A phenylalanine on one helix of the target, a TIGR04076 family protein, sits at the heart of this binding site, where two helices of an 87-residue minibinder meet it. Every structure here is a computed model of the pair, and every binding outcome is a prediction drawn from such models, not a measurement.

Target sequence: MKKVRITILKTTLDKDLAKEYGVEHLGACPLMRQGQVFYADYAKPEGFCDEAWKAIYQYVFALAHGAGSDVFYYGDWIKTPGVAICSCNDGLRPVIMKLEATEEMA

Starting binder sequence: GNFFFFFFKNLYDYIIARFAEQLRQMQMDDENFYDYLEEAEEFVDELEEEVDEDDEELQELIRDMRIHLRHVLAIHEEQQARRARRR

The two are predicted to dock like this:
């Protein structure tokens, strides 16, 4: 299978939702930060967030085995097959990630 | 006919899409995790029985699917152990 590169594109904070539903002084994700790069195969890479891994693992599996992002998106809103733009499951401060298959085999 | 397979380009893509959904279900539902794991293992076992032994691509996929299940199980059990320690 191919290794999958995970790039942290941005951290976020929805200020309106955080004000209404978050604890006082809630900030963006403290664990992941913009510019981090991880390489994955069938195991979660060291230092990667467990909850983010749960959110994206099906995409990692599909990309590692040569399926394009069209396998799990039913529309054509991704420009390049083989690239997925994903988020973790935190609705107040999602981390946004790019996933892409590499040419390196695992 | 072939109406089922028209939605997917080929059998390989169908297997990937179905297994990816099973992986998602396992990780989103801790309460039913082991039931979903059993269903996924049964799917892999049935697939292995039906796939030609000489089909190298599908045999490699089946091997890798079993590896993925072992890692998903390991992560689930590690999380349960951490939760138990916090109690």
């Amino acid at each position: 299978m191919k290794k999958v590169r995970i790039t942290i594109l941005k951290t976020t904070l929805d200020k309106d939702l955080a004000k209404e539903y978050g604890v006082e002084h809630l900030g963006a994700c403290p664990l992941m930060r913009q510019g981090q790069v991880f390489y994955a195969d069938y195991a979660k890479p060291e230092g990667f967030c467990d909850e983010a891994w749960k959110a994206i693992y099906q995409y990692v599996f599909a990309l590692a085995h040569g399926a394009g992002s069209d396998v799990f998106y039913y529309g054509d809103w991704i420009k390049t097959p083989g690239v997925a733009i994903c988020s973790c499951n935190d609705g107040l401060r999602p981390v946004i990630m790019k996933l892409e298959a590499t040419e390196e085999m695992a | 006919g072939n109406f089922f397979f028209f939605f997917f380009k080929n059998l390989y893509d169908y297997i990937i899409a179905r297994f990816a959904e099973q992986l998602r279900q396992m990780q989103m539902d801790d309460e039913n995790f082991y039931d979903y794991l059993e269903e996924a293992e049964e799917f892999v076992d049935e697939l292995e029985e039906e796939v030609d032994e000489d089909d190298e691509e599908l045999q490699e996929l089946i091997r890798d699917m079993r590896i993925h299940l072992r890692h998903v199980l390991a992560i689930h059990e590690e999380q349960q152990a951490r939760r138990a320690r916090r109690r």

On binder helix 1, I16, F19 and L23 gather around that phenylalanine, target F61, joined from helix 3 by L61, M65 and H68. Helix 3 also runs past target H65, Y42 and Y57, and its far end reaches the target's charged D50 and K54. All substitutions are in the binder, and each design is built on and compared with the running best, initially the starting sequence.

What is the predicted binding consequence of A20S with L23Y?

Result: Decline. On helix 1, A20 rests against target Q58 and L23 against target F61. The variant has no reliable modeled placement. Added bulk or polarity may disturb this face, but the effects of the two substitutions cannot be separated.

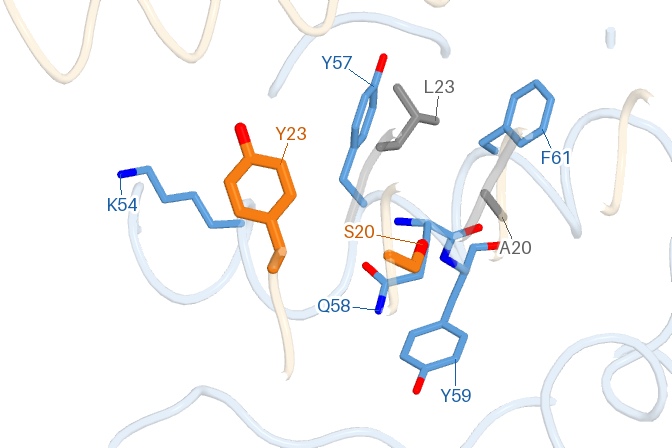
A20S and L23Y laid onto the earlier pose near target Y57, Q58 and F61, with old side chains gray, new ones orange and target residues blue. Dashes in these pictures mark polar contacts in a single prediction; the text goes by what most predictions agree on, which may be fewer bonds.

What is the verdict on I16T?

Result: Detrimental to predicted binding. I16, on helix 1, nestles among target F61, A62, H65 and A67. Threonine is smaller and carries a hydroxyl, so it probably fills this largely nonpolar patch less well, though its own position is uncertain.

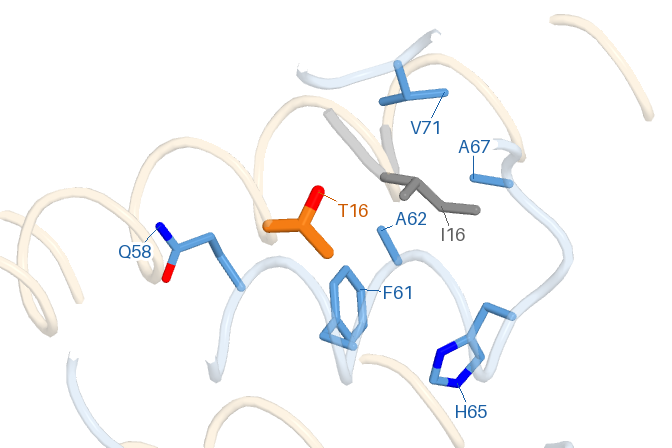
I16T overlaid on the earlier pose, with target F61, A62, H65 and A67.

Is L61H bad news for binding?

Result: Yes, predicted binding suffers. Binder L61, on helix 3, lies against the rings of target F61 and H65. No dependable pose emerges with histidine, whose flat, polar ring is plausibly a poor stand-in for leucine's hydrocarbon branches.

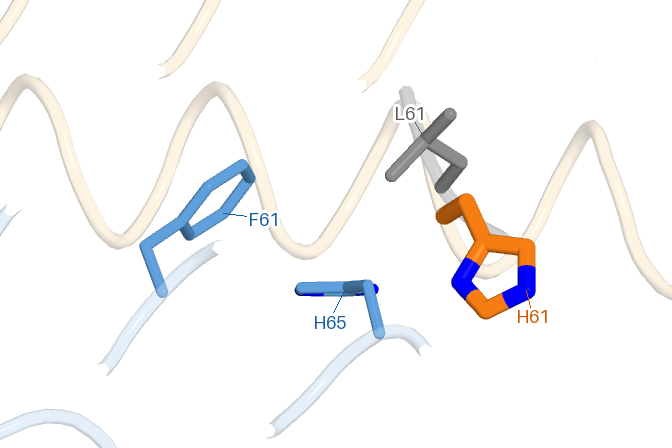
L61H beside target F61 and H65.

In which direction do A20N and D64V together shift affinity?

Result: Downward; predicted affinity drops. Asparagine adds bulk where A20 meets target Q58, while valine cannot make the hydrogen bond that D64, on helix 3, forms with target H65. Either could matter, and the modeled complex is too uncertain to decide.

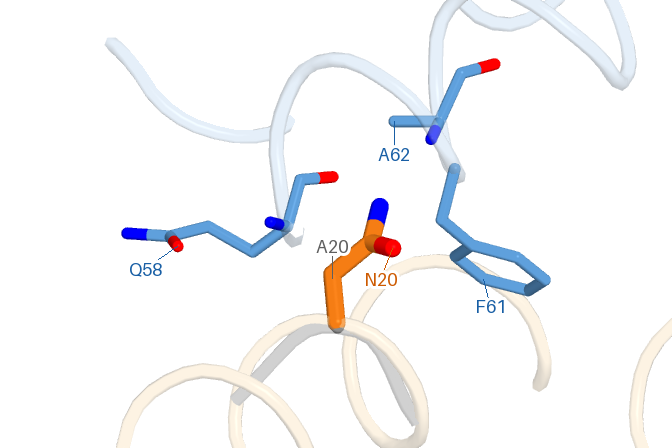
A20N placed on the earlier pose, near target Q58, F61 and A62.

Is I16V with M28N expected to enhance or reduce affinity?

Result: It is expected to reduce it. Valine shortens the side chain facing target F61, A62, H65 and A67, whereas M28, further along helix 1, has no consistent partner to lose. Reduced packing at position 16 would agree with I16T, but the variant cannot be placed reliably and M28N may contribute.

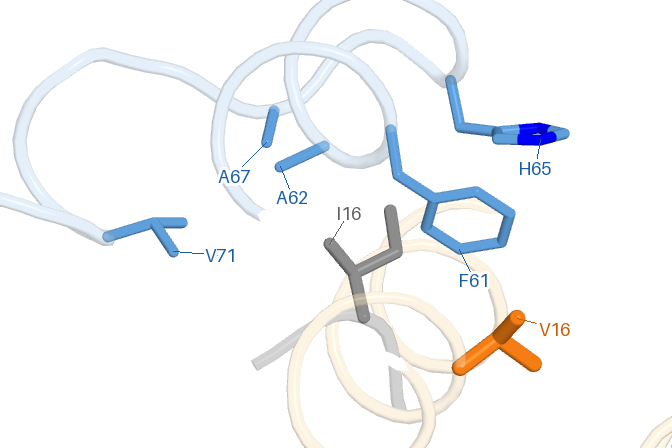
I16V among target F61, A62, H65 and A67.

Does Q27W hurt binding?

Result: No, it is predicted to help. On helix 1, glutamine and tryptophan both lean on target K54 and Y57. The partners stay the same, so the gain may come from offering more nonpolar surface to the lysine's carbon chain and the tyrosine's ring. Q27W joins the running best.

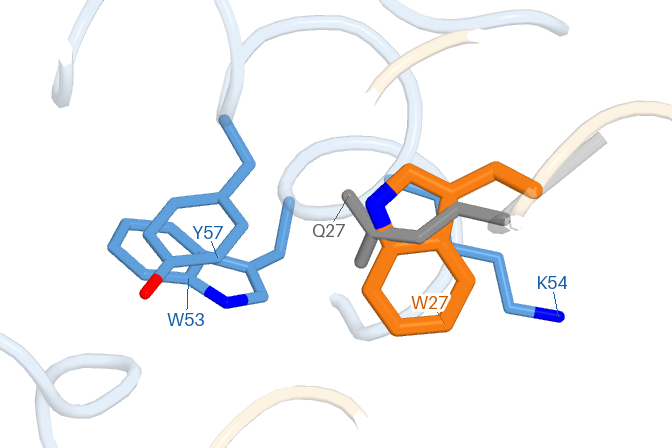
Q27W with target W53, K54 and Y57.

What verdict describes the predicted effect of D64Q on binding?

Result: Decline. In the running best, D64 touches and hydrogen-bonds to target Y42 and H65. Glutamine is longer and neutral and yields no trustworthy pose, suggesting that aspartate's reach or charge suits these polar rings.

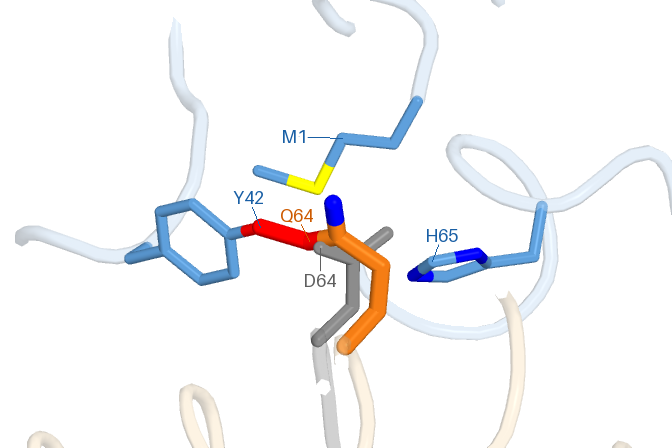
D64Q near target M1, Y42 and H65.

What is the verdict on Q79R?

Result: Detrimental, by prediction. Q79, late in helix 3, lies against target K54 and hydrogen-bonds to it. Arginine would swap that hydrogen-bond acceptor for a positive charge beside the lysine, a possible cost in this design, although its placement is unresolved.

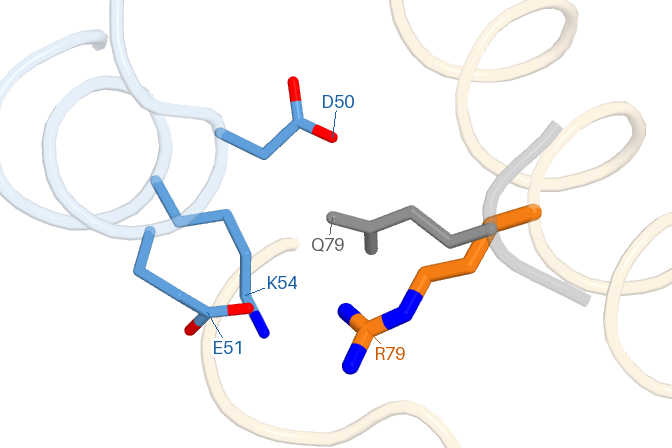
Q79R near target D50, E51 and K54.

Is I75E bad news for binding?

Result: No, very good news: predicted binding rises sharply. I75, on helix 3, only grazes target W53, while glutamate settles against target K44. Opposite charges may favor this pairing despite the target's negative D50 nearby.

Elsewhere, binder L23 gains contact with target Y57, binder D30 forms a salt bridge with target K54, and binder Q79 trades its hydrogen bond to that lysine for contact with target D50. Binder H68 stops packing against target Y57. The benefit may therefore be spread across the interface. I75E is carried forward with Q27W.

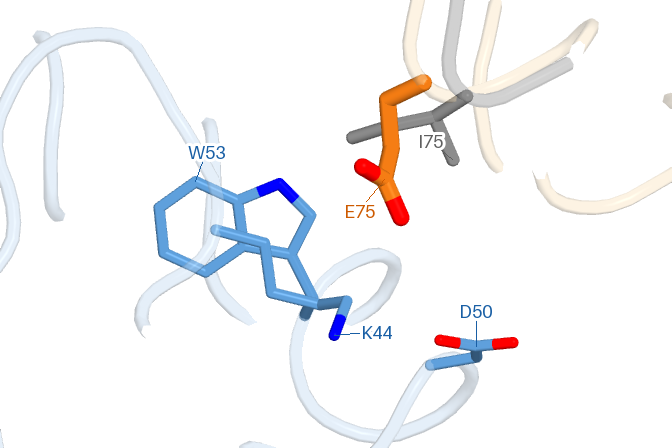
I75E with target K44, D50 and W53.

Which way do L23K and L61Y together move affinity?

Result: Steeply downward, by prediction. Binder L23 touches target Y57 and F61, and binder L61 touches target F61 and H65. The variant finds no convincing pose. A charge among aromatic rings, an oversized tyrosine, or both could be responsible.

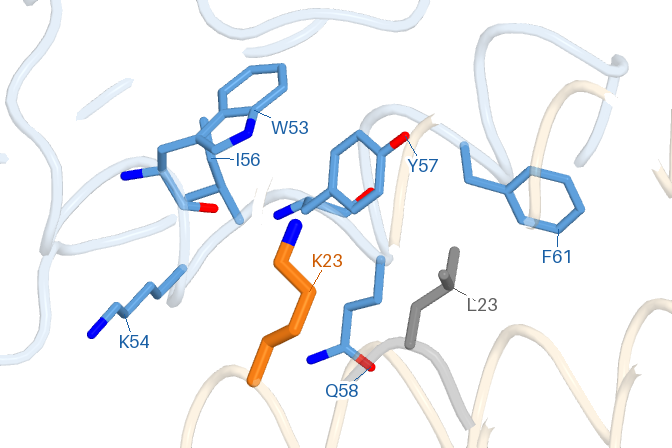
L23K superimposed on the earlier pose, near target Y57, Q58 and F61.

Is A20T expected to enhance or reduce affinity?

Result: It is expected to reduce it greatly. A20 only brushes target Q58 and F61, yet with threonine the complex becomes uncertain. A light contact need not mean spare room: alanine may let the helices approach closely, and it also favors helix formation more than threonine does.

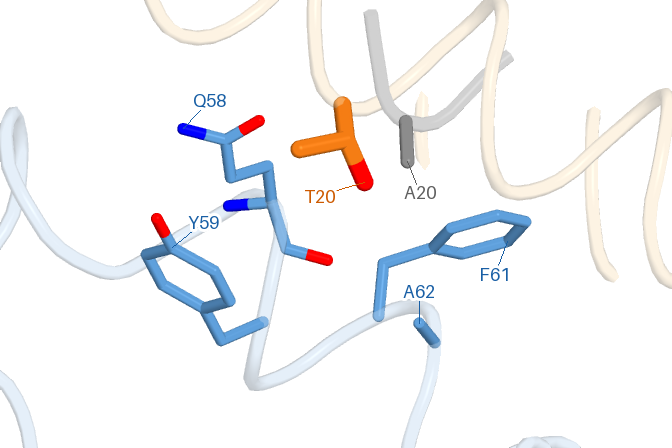
A20T laid onto the earlier pose, near target Q58, F61 and A62.

Does A20T combined with Q79R hurt binding?

Result: Yes, predicted binding falls a long way. T20 now presses on target Q58, and R79 keeps the contact with target D50 while reaching the like-charged K54. Binder E75 gains hydrogen bonds to target W53 and the K44 backbone, but binder L61 loses target F61. Given its showing alone, A20T could account for the drop.

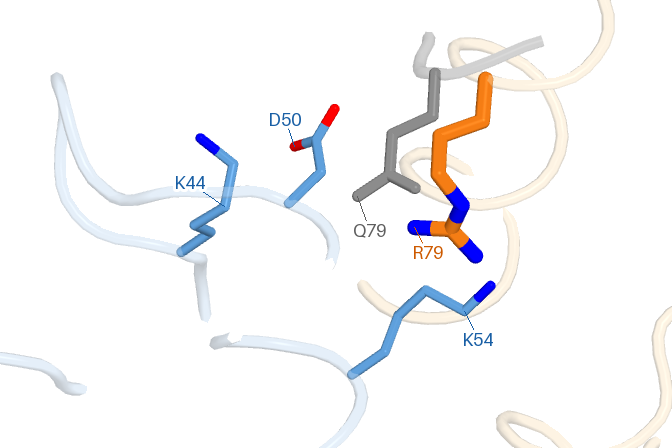
Q79R with target K44, D50 and K54.

What is predicted for binding with D64K and E75Q?

Result: Decline, and a large one. K64 still touches target H65 but gives up aspartate's hydrogen bond and packing with target Y42. Q75 hydrogen-bonds to target W53 instead of resting on K44, and binder R83 loses a salt bridge with target E51. Both substitutions remove a negative charge, and neither can be blamed alone.

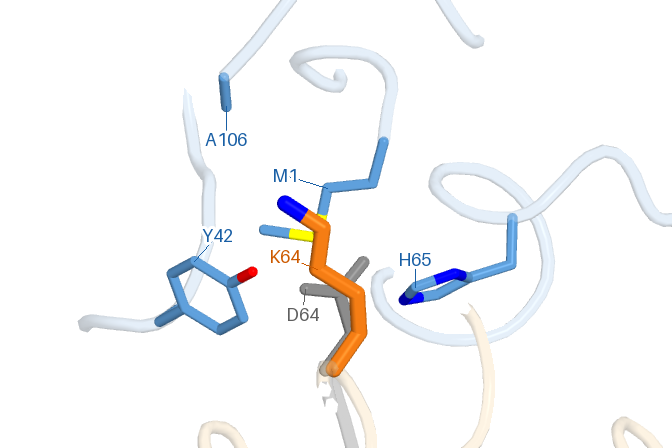
D64K beside target M1, Y42 and H65.

What is the verdict on V72L?

Result: Strongly detrimental to predicted binding. Valine and leucine both contact target Y57 from helix 3, and the only other change is that binder R82 no longer sits near the like-charged target K44. These contacts do not explain the loss.

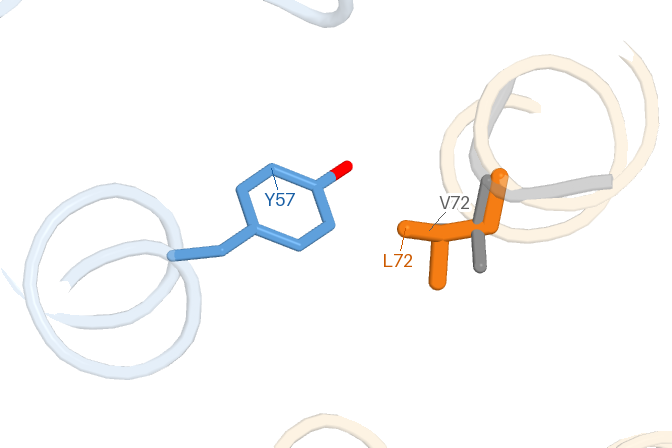
V72L against target Y57.

Is I67E bad news for binding?

Result: Yes, binding is expected to suffer. Both side chains lie against target Y42 from helix 3, but glutamate probably covers the ring less well than nonpolar isoleucine. Neighboring contacts also shift: binder D64 gains a hydrogen bond to target H65 but packs no longer against Y42, and binder L61 loses target F61.

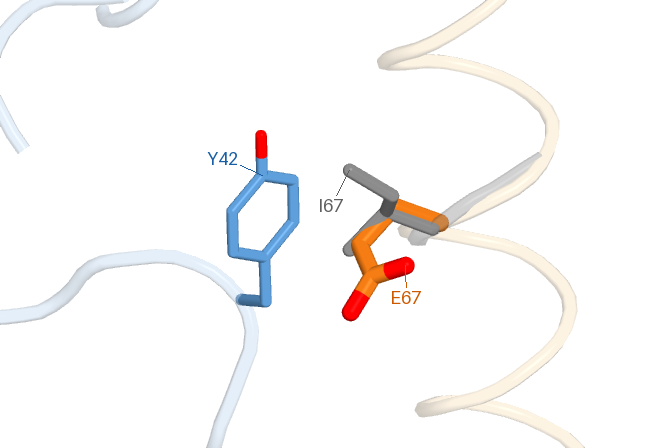
I67E against target Y42.

In which direction do L23W and H71M shift affinity?

Result: Downward; predicted affinity drops sharply. Tryptophan is much larger than the leucine fitted against target Y57 and F61, and methionine removes the helix 3 histidine ring that meets target Y42. Crowding and lost ring contact are both plausible, with no reliable pose to tell them apart.

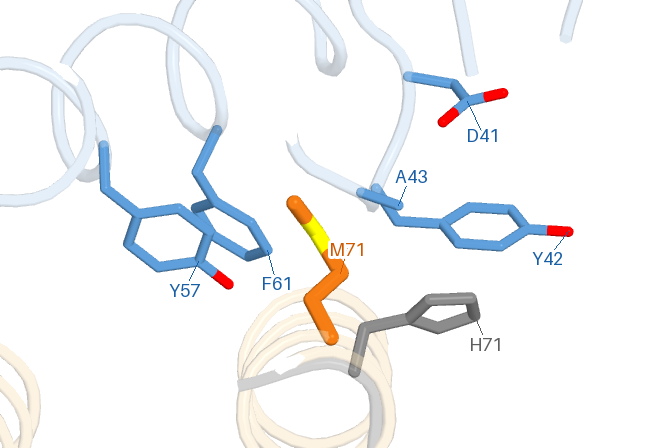
H71M near target D41, Y42 and A43.

Is L61I expected to enhance or reduce affinity?

Result: It is expected to reduce it. Isoleucine keeps leucine's contact with target H65 but misses target F61, while binder L23 picks up target Q58. The two side chains match in size, so where the branch falls seems to matter.

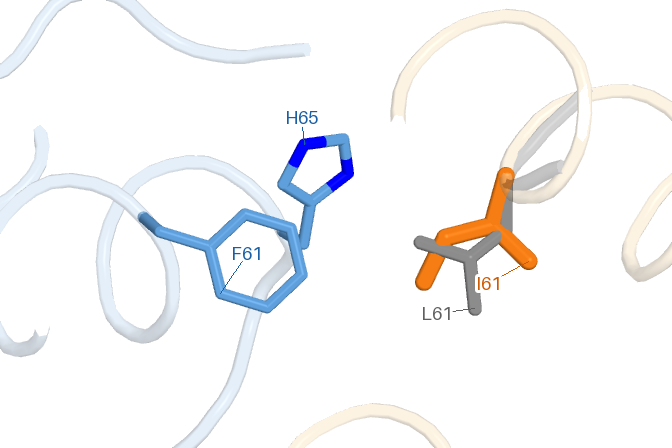
L61I beside target F61 and H65.

Does W27M combined with Q79R hurt binding?

Result: No, the pair is predicted to help. Flexible, nonpolar M27 keeps tryptophan's contacts with target K54 and Y57 and adds W53. R79 retains target D50 and also lies against K54, despite their like charges. Binder E75 moves clear of target D50 and exchanges packing on target K44 for hydrogen bonds to its backbone and to target W53. Binder A20 closes on target F61, while binder D30 loses its salt bridge.

Q79R appears in earlier designs that fare worse, which makes it tempting to credit methionine, but W27M is never tested alone. Both substitutions are kept.

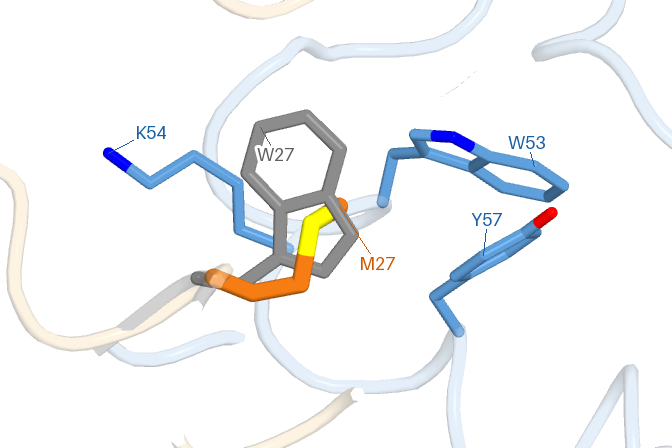
W27M with target W53, K54 and Y57.

This design is the overall best. It differs from the start by Q27M, I75E and Q79R, is predicted to bind far better, and has a confidently modeled interface.

Final binder sequence: GNFFFFFFKNLYDYIIARFAEQLRQMMMDDENFYDYLEEAEEFVDELEEEVDEDDEELQELIRDMRIHLRHVLAEHEERQARRARRR

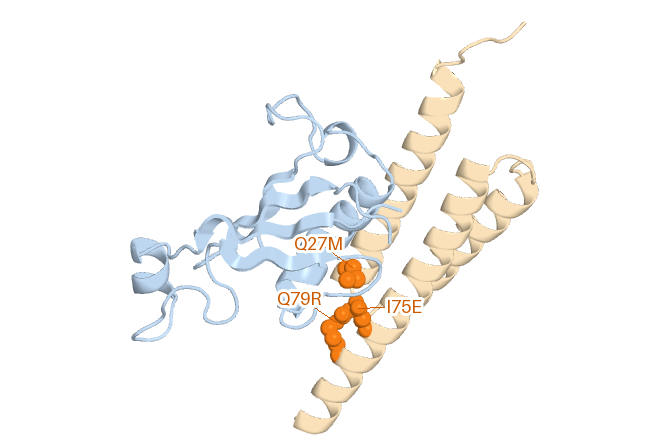
The whole final complex, with the target pale blue, the binder pale orange, and the side chains of Q27M, I75E and Q79R as orange spheres.

The predictions favor a closely fitted nonpolar surface around target F61, Y57 and H65, supplied by binder I16, F19, L23, L61, M65 and V72, with a small alanine at 20. Shape appears to count as much as hydrophobicity, since even L61I and V72L are disfavored. At binder position 27, a sizable nonpolar side chain suits target K54 and Y57: tryptophan, or methionine when accompanied by R79.

Around that core, the models favor binder aspartate at 64 for target Y42 and H65, isoleucine at 67 for target Y42, and glutamate at 75 for target K44 and W53, the substitution with the largest predicted gain. Binder Y12, H68 and R82 add polar contacts, though like F19 and M65 they are never varied. Arginine at 79 is favored only in combination. The predictions argue against polar or bulkier replacements in the core, anything larger than alanine at 20, and giving up the acidic side chains at 64 and 75.